User: The target is a PilZ domain-containing protein.

Target sequence: MPPSHQPERRSQPRPAVQKNAFILVGDNTGIPCIVRNIHSGGAELNVAAETELPVRFLLHVPSDGLAYRIVVCWRKSERVGVEFKSSEPWQE

Starting nanobody, numbered sequentially: QVQLQESGGGLVQPGGSLTLSCAASGYTSNIEIYGWFRQAPGKENEGVAAISVQSGRTTYADSVKGRFTISRDNAKDTVYLRMNSLKPEDTAIYYCASLTRVRGTPIFKAYWGQGTQVTVSS

Predicted starting complex, target first:
């Protein structure tokens, strides 16, 4: 699967993993999203196109057990490219 | 230790309506966010809607905006997803999620229901 036989991106292989996530903004407003492509430096998110997003926010990915501090790099409609600035593990 | 129980799924005709419920039990006082996600066979997962407990602010996926409404009962730990104008592409397993803050951190513990099937026949 990753890397694909005909990749549109040739800089890095990307696993085809979809993870449920929440974008947290402001005072605990939660926005559901999907992490489509994730690698050590960033990810692509799927989130409602009409949702206003700040340049920086927290991304909670429960299956990873991590919260990522992220910066938005680009957005095209419901697709959002983000760069990870840091991550913090969480424990039960 | 939060348990989520979804109900209200089923078979419905295109254009019909259905309301899903998600009842939370256990240690629910620190739940801050509820959300709905869905997954259909052969399609990407989708975040459908979320509601913030304190503010009541709601968010929706583009594919459901204007047709679905998330709400919460003020007196109970129950969240609803009212689905109107259903289409075959809404066919999916719908999962409820809740986020409880991990004390002293900006991080939440997520709890998930088992999912409820919604089928919209064409």
């Amino acid at each position: 699967m990753p890397p694909s036989h005909q990749p549109e991106r040739r800089s890095q292989p990307r696993p085809a993993v979809q993870k449920n996530a929440f974008i947290l903004v402001g005072d605990n407003t939660g926005i559901p999203c999907i992490v489509r492509n994730i690698h050590s430096g960033g990810a692509e998110l799927n989130v409602a196109a009409e949702t206003e997003l700040p340049v920086r926010f927290l991304l909670h990915v429960p299956s990873d057990g991590l919260a990522y501090r992220i910066v938005v790099c680009w957005r095209k409609s419901e697709r959002v490219g983000v760069e990870f600035k840091s991550s913090e593990p969480w424990q039960e | 230790q939060v348990q989520l129980q979804e109900s209200g799924g089923g078979l419905v005709q295109p254009g019909g309506s259905l309301t899903l419920s998600c009842a939370a039990s256990g240690y629910t006082s620190n739940i801050e966010i509820y959300g709905w996600f869905r997954q259909a066979p052969g399609k990407e997962n989708e975040g459908v809607a979320a509601i913030s407990v304190q503010s009541g602010r709601t968010t929706y996926a583009d594919s459901v905006k204007g047709r679905f409404t998330i709400s919460r009962d003020n007196a109970k730990d129950t969240v609803y997803l009212r689905m109107n104008s259903l289409k075959p592409e809404d066919t999916a397993i719908y999962y409820c999620a809740s986020l409880t803050r991990v004390r002293g951190t900006p991080i939440f513990k997520a709890y998930w229901g088992q999912g409820t099937q919604v089928t919209v026949s064409s």

All structures and outcomes here are computed predictions, with no experimental test behind them.

Tell me what F to V at binder position 108 does to affinity for the target.

Reply: Lowers it, by prediction. F108, in CDR3, packs against target L24 and H60, and its backbone hydrogen-bonds to H60. Valine yields no reliable pose, perhaps because it is too short to replace the ring. The starting design stays the running best.

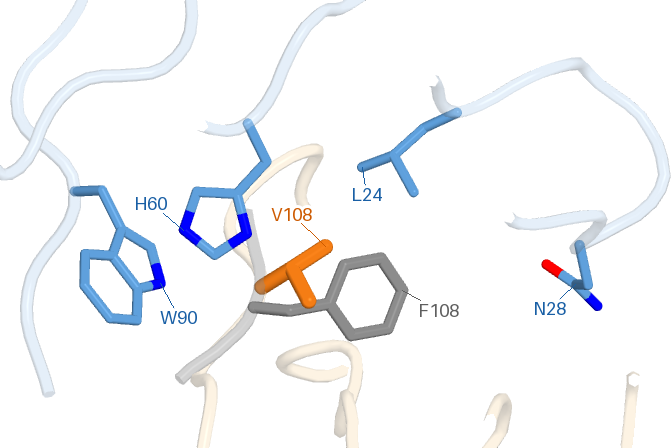
F to V at 108 near target L24, N28, H60 and W90, with the old side chain gray, the new orange and target residues blue. These views use one predicted model apiece and draw its polar contacts as dashes; the text goes by what most predictions agree on, which may be fewer bonds.

User: Consider L to F at position 99. Does it raise, lower, or preserve binding?

Reply: Lowers it, in the model. L99 in CDR3 rests against target F22. Two aromatic rings can pair well, but this mutant has no dependable pose, suggesting that the space suits leucine's shape better.

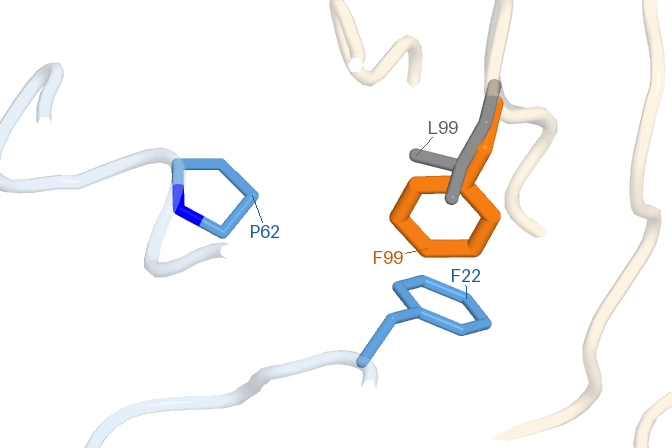
L to F at 99, laid onto the earlier pose, with target F22 and P62.

User: Does R to Y at position 101 improve binding, or is it a liability?

Reply: It's a predicted liability. R101 in CDR3 hydrogen-bonds to target N28, and with tyrosine the complex cannot be placed confidently. A rigid ring may be unable to follow arginine's flexible path to that partner.

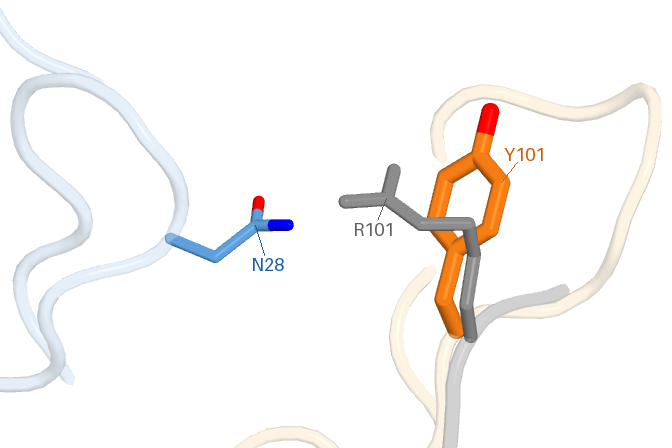
R to Y at 101, overlaid on the earlier pose, with target N28.

User: What does A to N at position 50 do to affinity?

Reply: Lowers the computed affinity. A50 in CDR2 sets its methyl group against target P32. Asparagine gives no convincing pose, and its larger amide may crowd that close contact.

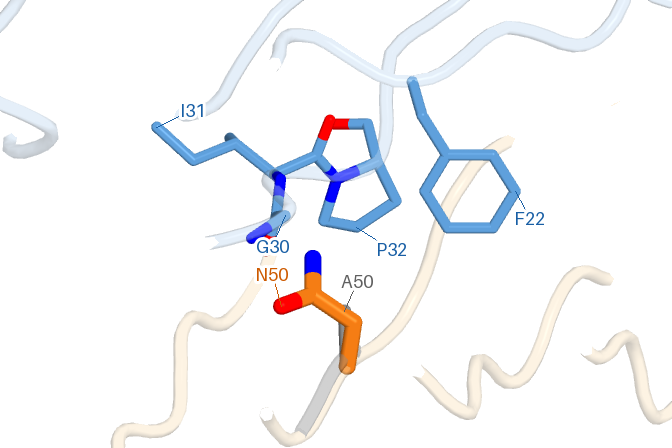
A to N at 50, laid onto the earlier pose, with target F22, G30, I31 and P32.

User: Consider T to F at position 59. Does it raise, lower, or preserve binding?

Reply: Raises it greatly, by prediction. T59 in CDR2 hydrogen-bonds to the backbone of target G30. Phenylalanine gives up that bond and packs on target T29, I31 and T51, while binder W112 picks up target P2. Covering this partly nonpolar patch seems worth more than the hydrogen bond. This mutant becomes the running best.

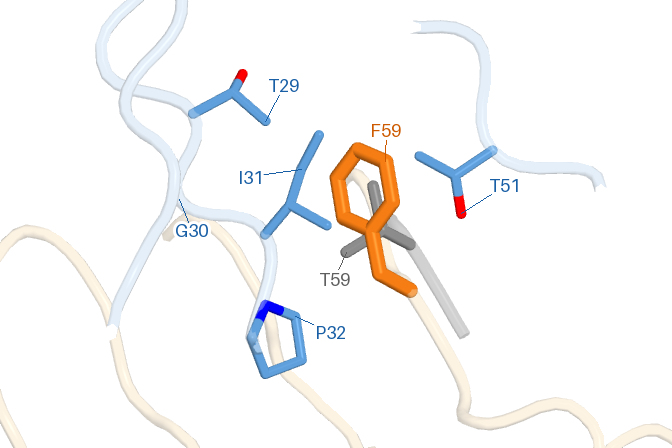
T to F at 59 with target T29, G30, I31, P32 and T51.

User: Does I to M at position 33 improve binding, or is it a liability?

Reply: It's a major liability in the model. I33 in CDR1 lies against target F22 and G30. Methionine is also hydrophobic, yet gives no reliable pose, so isoleucine's compact, branched shape probably matters.

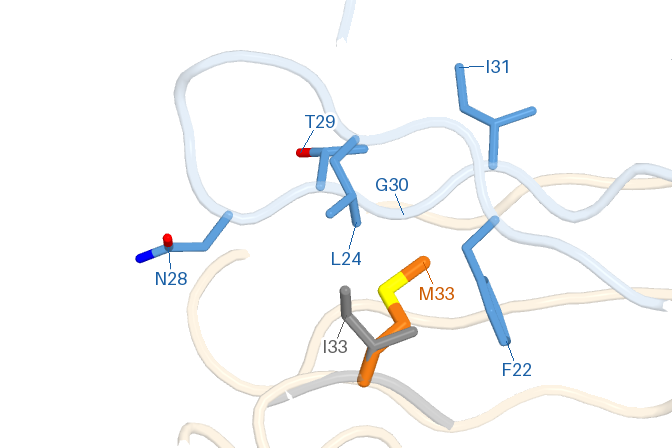
I to M at 33, overlaid on the earlier pose, with target F22, L24 and N28 through I31.

User: Tell me what Q to N at position 54 does to affinity.

Reply: Leaves predicted affinity about unchanged. Q54 in CDR2 only grazes target N28, as does the shorter asparagine, so little seems to be at stake. Binder W112 loses target P2 without evident cost. The running best keeps Q54.

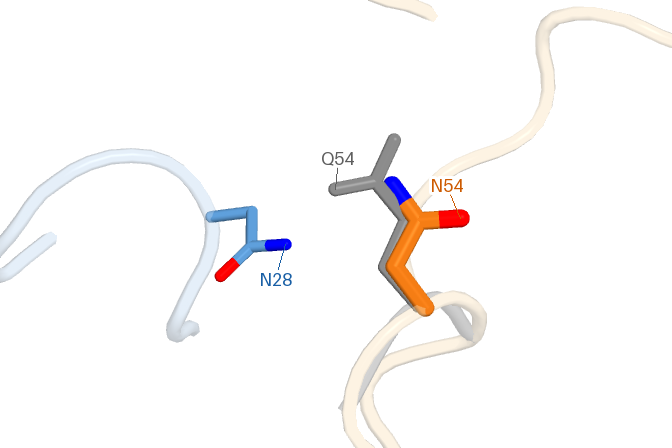
Q to N at 54 beside target N28.

User: Consider I to N at position 33. Does it raise, lower, or preserve binding?

Reply: Lowers it sharply, in the model, and leaves the pose uncertain. Asparagine puts a polar amide where isoleucine meets target F22 and G30. Taken with methionine, this suggests the site needs both nonpolar character and a particular shape.

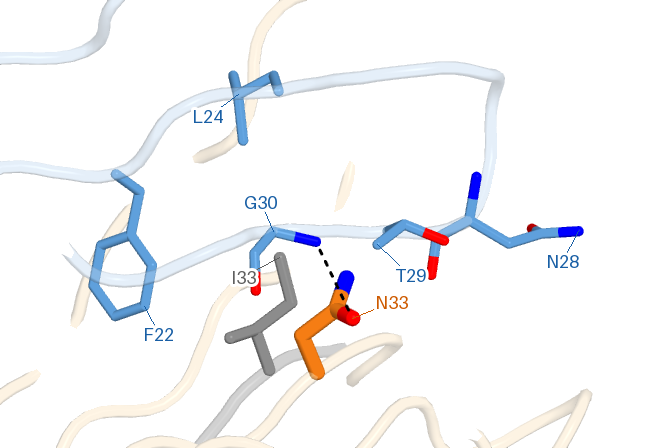
I to N at 33 with target F22, L24, N28, T29 and G30.

User: Does L to A at position 99 improve binding, or is it a liability?

Reply: It's a large predicted liability, with no dependable pose. Alanine removes most of the side chain that meets target F22, probably leaving a gap. Neither shrinking leucine nor enlarging it has helped.

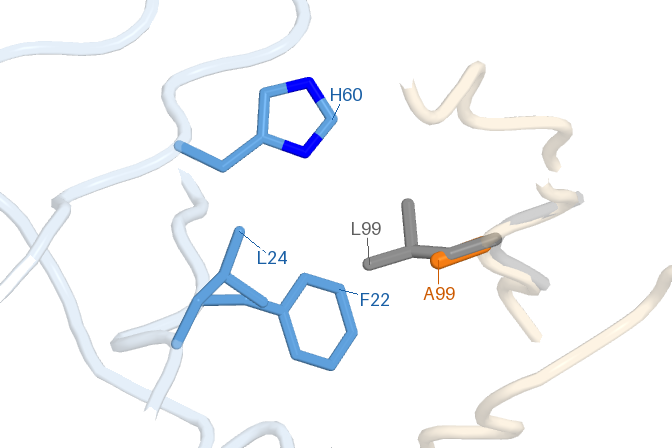
L to A at 99, laid onto the earlier pose, with target F22, L24 and H60.

User: What does A to L at position 50 do to affinity?

Reply: Lowers the computed affinity substantially. Leucine keeps the nonpolar character of alanine's contact with target P32, yet no convincing pose emerges. Since asparagine also does poorly, size is a likelier problem than polarity.

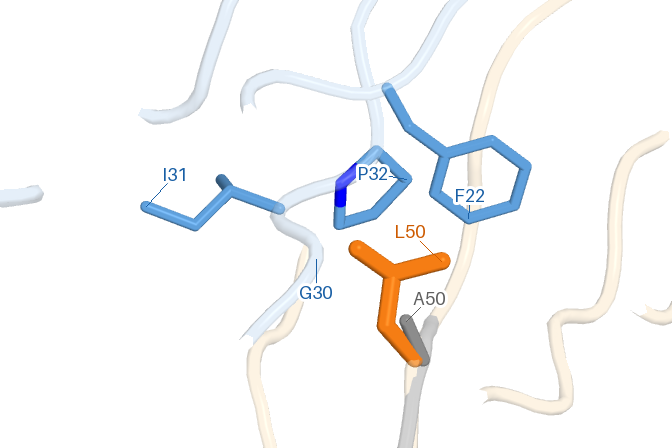
A to L at 50, overlaid on the earlier pose, with target F22, G30, I31 and P32.

User: Consider L to Y at position 99. Does it raise, lower, or preserve binding?

Reply: Lowers it greatly, by prediction. Like phenylalanine, tyrosine replaces the leucine against target F22 with a broad, flat ring, and the complex again cannot be placed reliably. The ring probably fits poorly, with or without a hydroxyl.

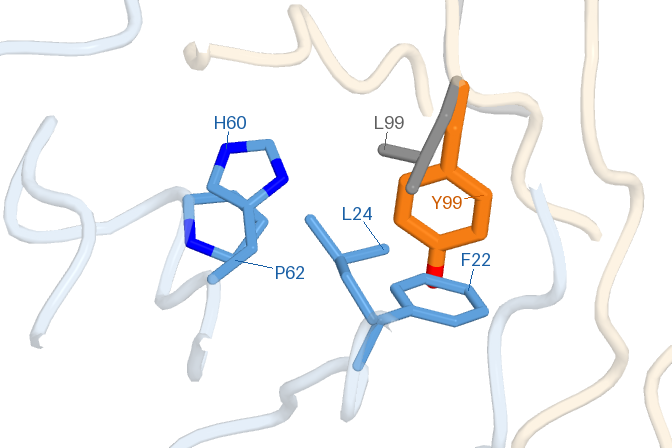
L to Y at 99, laid onto the earlier pose, with target F22, L24, H60 and P62.

User: Does A to S at position 50 improve binding, or is it a liability?

Reply: Neither; it's about neutral in the model. Serine keeps the packing on target P32 and adds a hydrogen bond to the backbone of target G30, while binder W112 loses target P2. Serine is apparently small enough to fit, though its bond may only repay the cost of taking a hydroxyl out of water. The running best keeps A50.

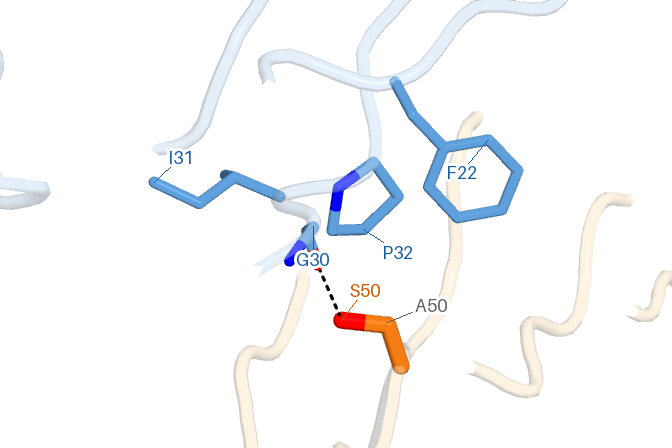
A to S at 50 with target F22, G30, I31 and P32.

User: Tell me what K to P at position 109 does to affinity.

Reply: Raises it, by prediction. K109 in CDR3 contacts target W90 and E92 in the starting design, but has no steady partner in the running best. Proline packs against W90. Its ring suits a flat aromatic surface and may also stiffen the loop. Elsewhere, binder I33 gains target N28 and binder D62 loses its packing on target A49. This becomes the running best, carrying F59 and P109.

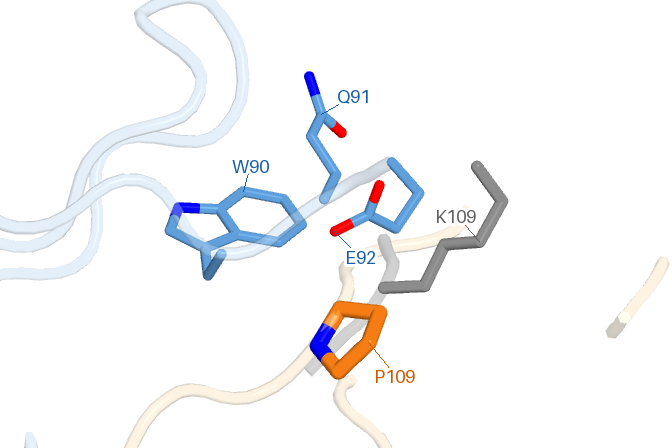
K to P at 109 with target W90, Q91 and E92.

User: Consider Q to R at position 54. Does it raise, lower, or preserve binding?

Reply: Raises it, in the model. In the current running best, Q54 hydrogen-bonds to target N28 and packs against it. Arginine keeps the packing and trades that bond for a salt bridge with target D27 and a hydrogen bond to its backbone. Length and positive charge, both lacking in the earlier asparagine, probably explain the gain. R54 joins the running best.

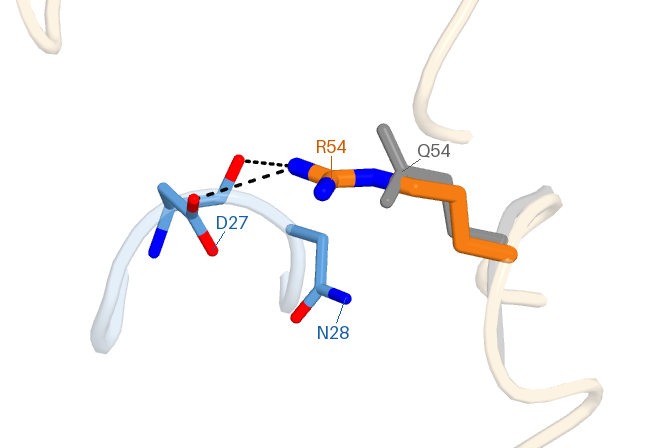
Q to R at 54 with target D27 and N28.

User: Does P to F at position 106 improve binding, or is it a liability?

Reply: It's a predicted liability. P106 in CDR3 only brushes target L24, L58 and R69, and phenylalanine merely brushes the latter two, although binder I107 gains target Q91. These contacts don't explain the drop well. Losing proline's restraint on the loop is one possibility.

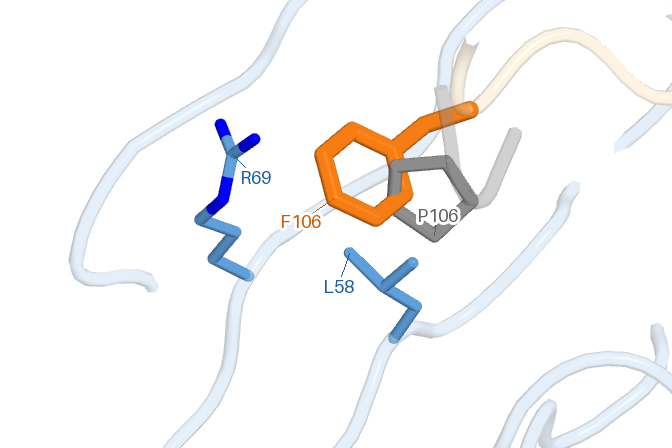
P to F at 106 with target L58 and R69.

User: What does A to W at position 50 do to affinity?

Reply: Lowers the computed affinity sharply, with no trustworthy pose. Tryptophan puts the largest side chain where a methyl group meets target P32. This fits a tight space that admits alanine and serine but excludes anything much bigger.

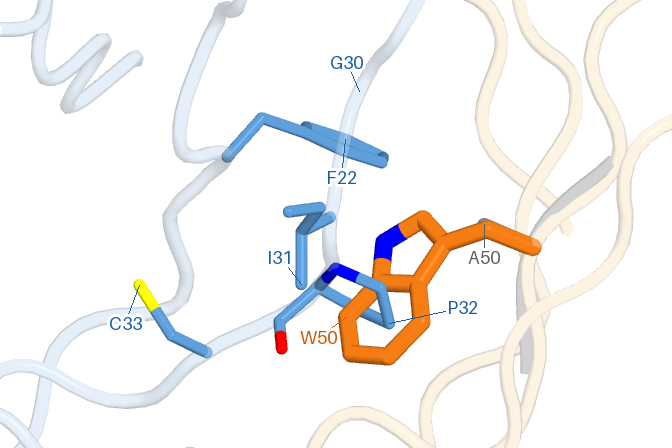
A to W at 50, overlaid on the earlier pose, with target F22 and G30 through C33.

User: Consider L to S at position 99. Does it raise, lower, or preserve binding?

Reply: Lowers it greatly, by prediction. Serine still touches target F22 and adds a hydrogen bond to target H60, and binder F108 gains packing on target H60 and A67. However, binder I33 loses target N28 and T29, and binder R54 loses its bond to the backbone of target D27. Leucine's fit may help seat the neighboring loops, which the new contacts apparently cannot make up for.

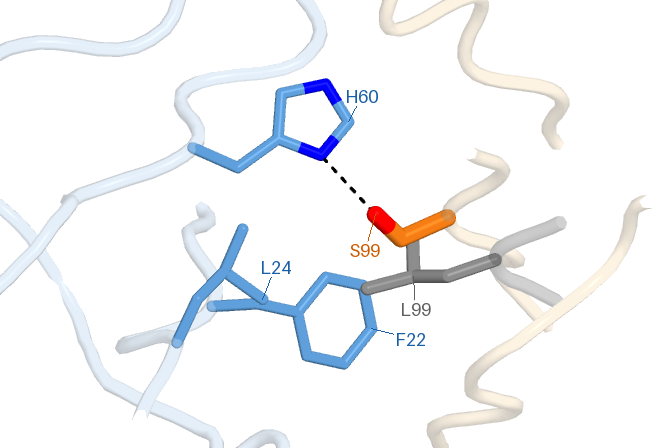
L to S at 99 with target F22, L24 and H60.

User: Does F to T at position 59 improve binding, or is it a liability?

Reply: It's a large liability in the model. Threonine regains its hydrogen bond to the backbone of target G30 but gives up the ring's packing on target T29, I31 and P32. Binder R57 gains a hydrogen bond to target T29 and binder D62 regains target A49, while binder I33 and R54 lose the same contacts as with serine at 99. The reversal suggests that F59 still matters alongside P109 and R54, and it stays.

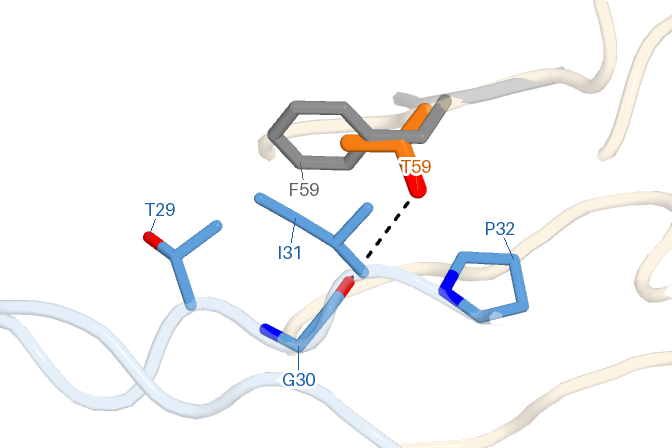
F to T at 59 with target T29, G30, I31 and P32.

User: Which design is best overall?

Reply: The one combining T to F at 59, K to P at 109 and Q to R at 54. It is predicted to bind far better than the starting design, with moderate confidence in the modelled interface.

Final sequence: QVQLQESGGGLVQPGGSLTLSCAASGYTSNIEIYGWFRQAPGKENEGVAAISVRSGRTFYADSVKGRFTISRDNAKDTVYLRMNSLKPEDTAIYYCASLTRVRGTPIFPAYWGQGTQVTVSS

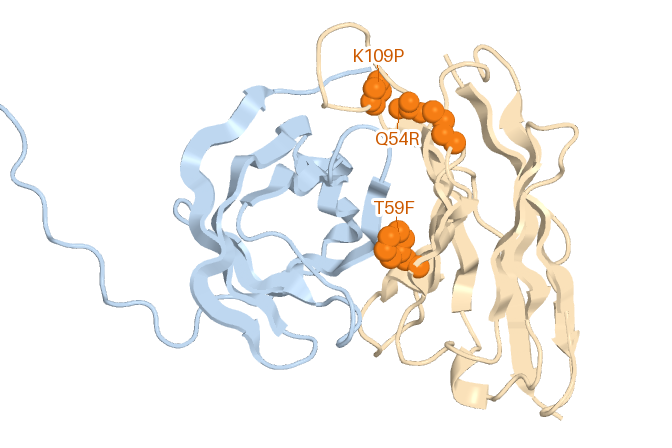
The final complex, with the target pale blue, the binder pale orange and side chains that differ from the start as orange spheres.

User: What does this target want from a binder?

Reply: The predictions favor closely fitted nonpolar side chains around target F22 and the stretch from T29 to P32. That means an aromatic ring at binder 59, isoleucine at 33, leucine at 99, and a residue as small as alanine or serine at 50. They also favor a long, positive side chain at 54 to reach target D27, proline at 109 against target W90, and keeping binder R101, P106 and F108.

Other contacts go untested by these edits. Binder F37 packs on target N20, F22, P32 and I34, binder I107 meets target A67, E88 and W90, and binder E44 and K65 form salt bridges with target R36 and E50, respectively.

The predictions argue against bulk at binder 50, against rings or small residues at 99, and against a flexible or polar replacement at 33. They also discourage trading well-fitted packing for a single hydrogen bond, as threonine does at 59.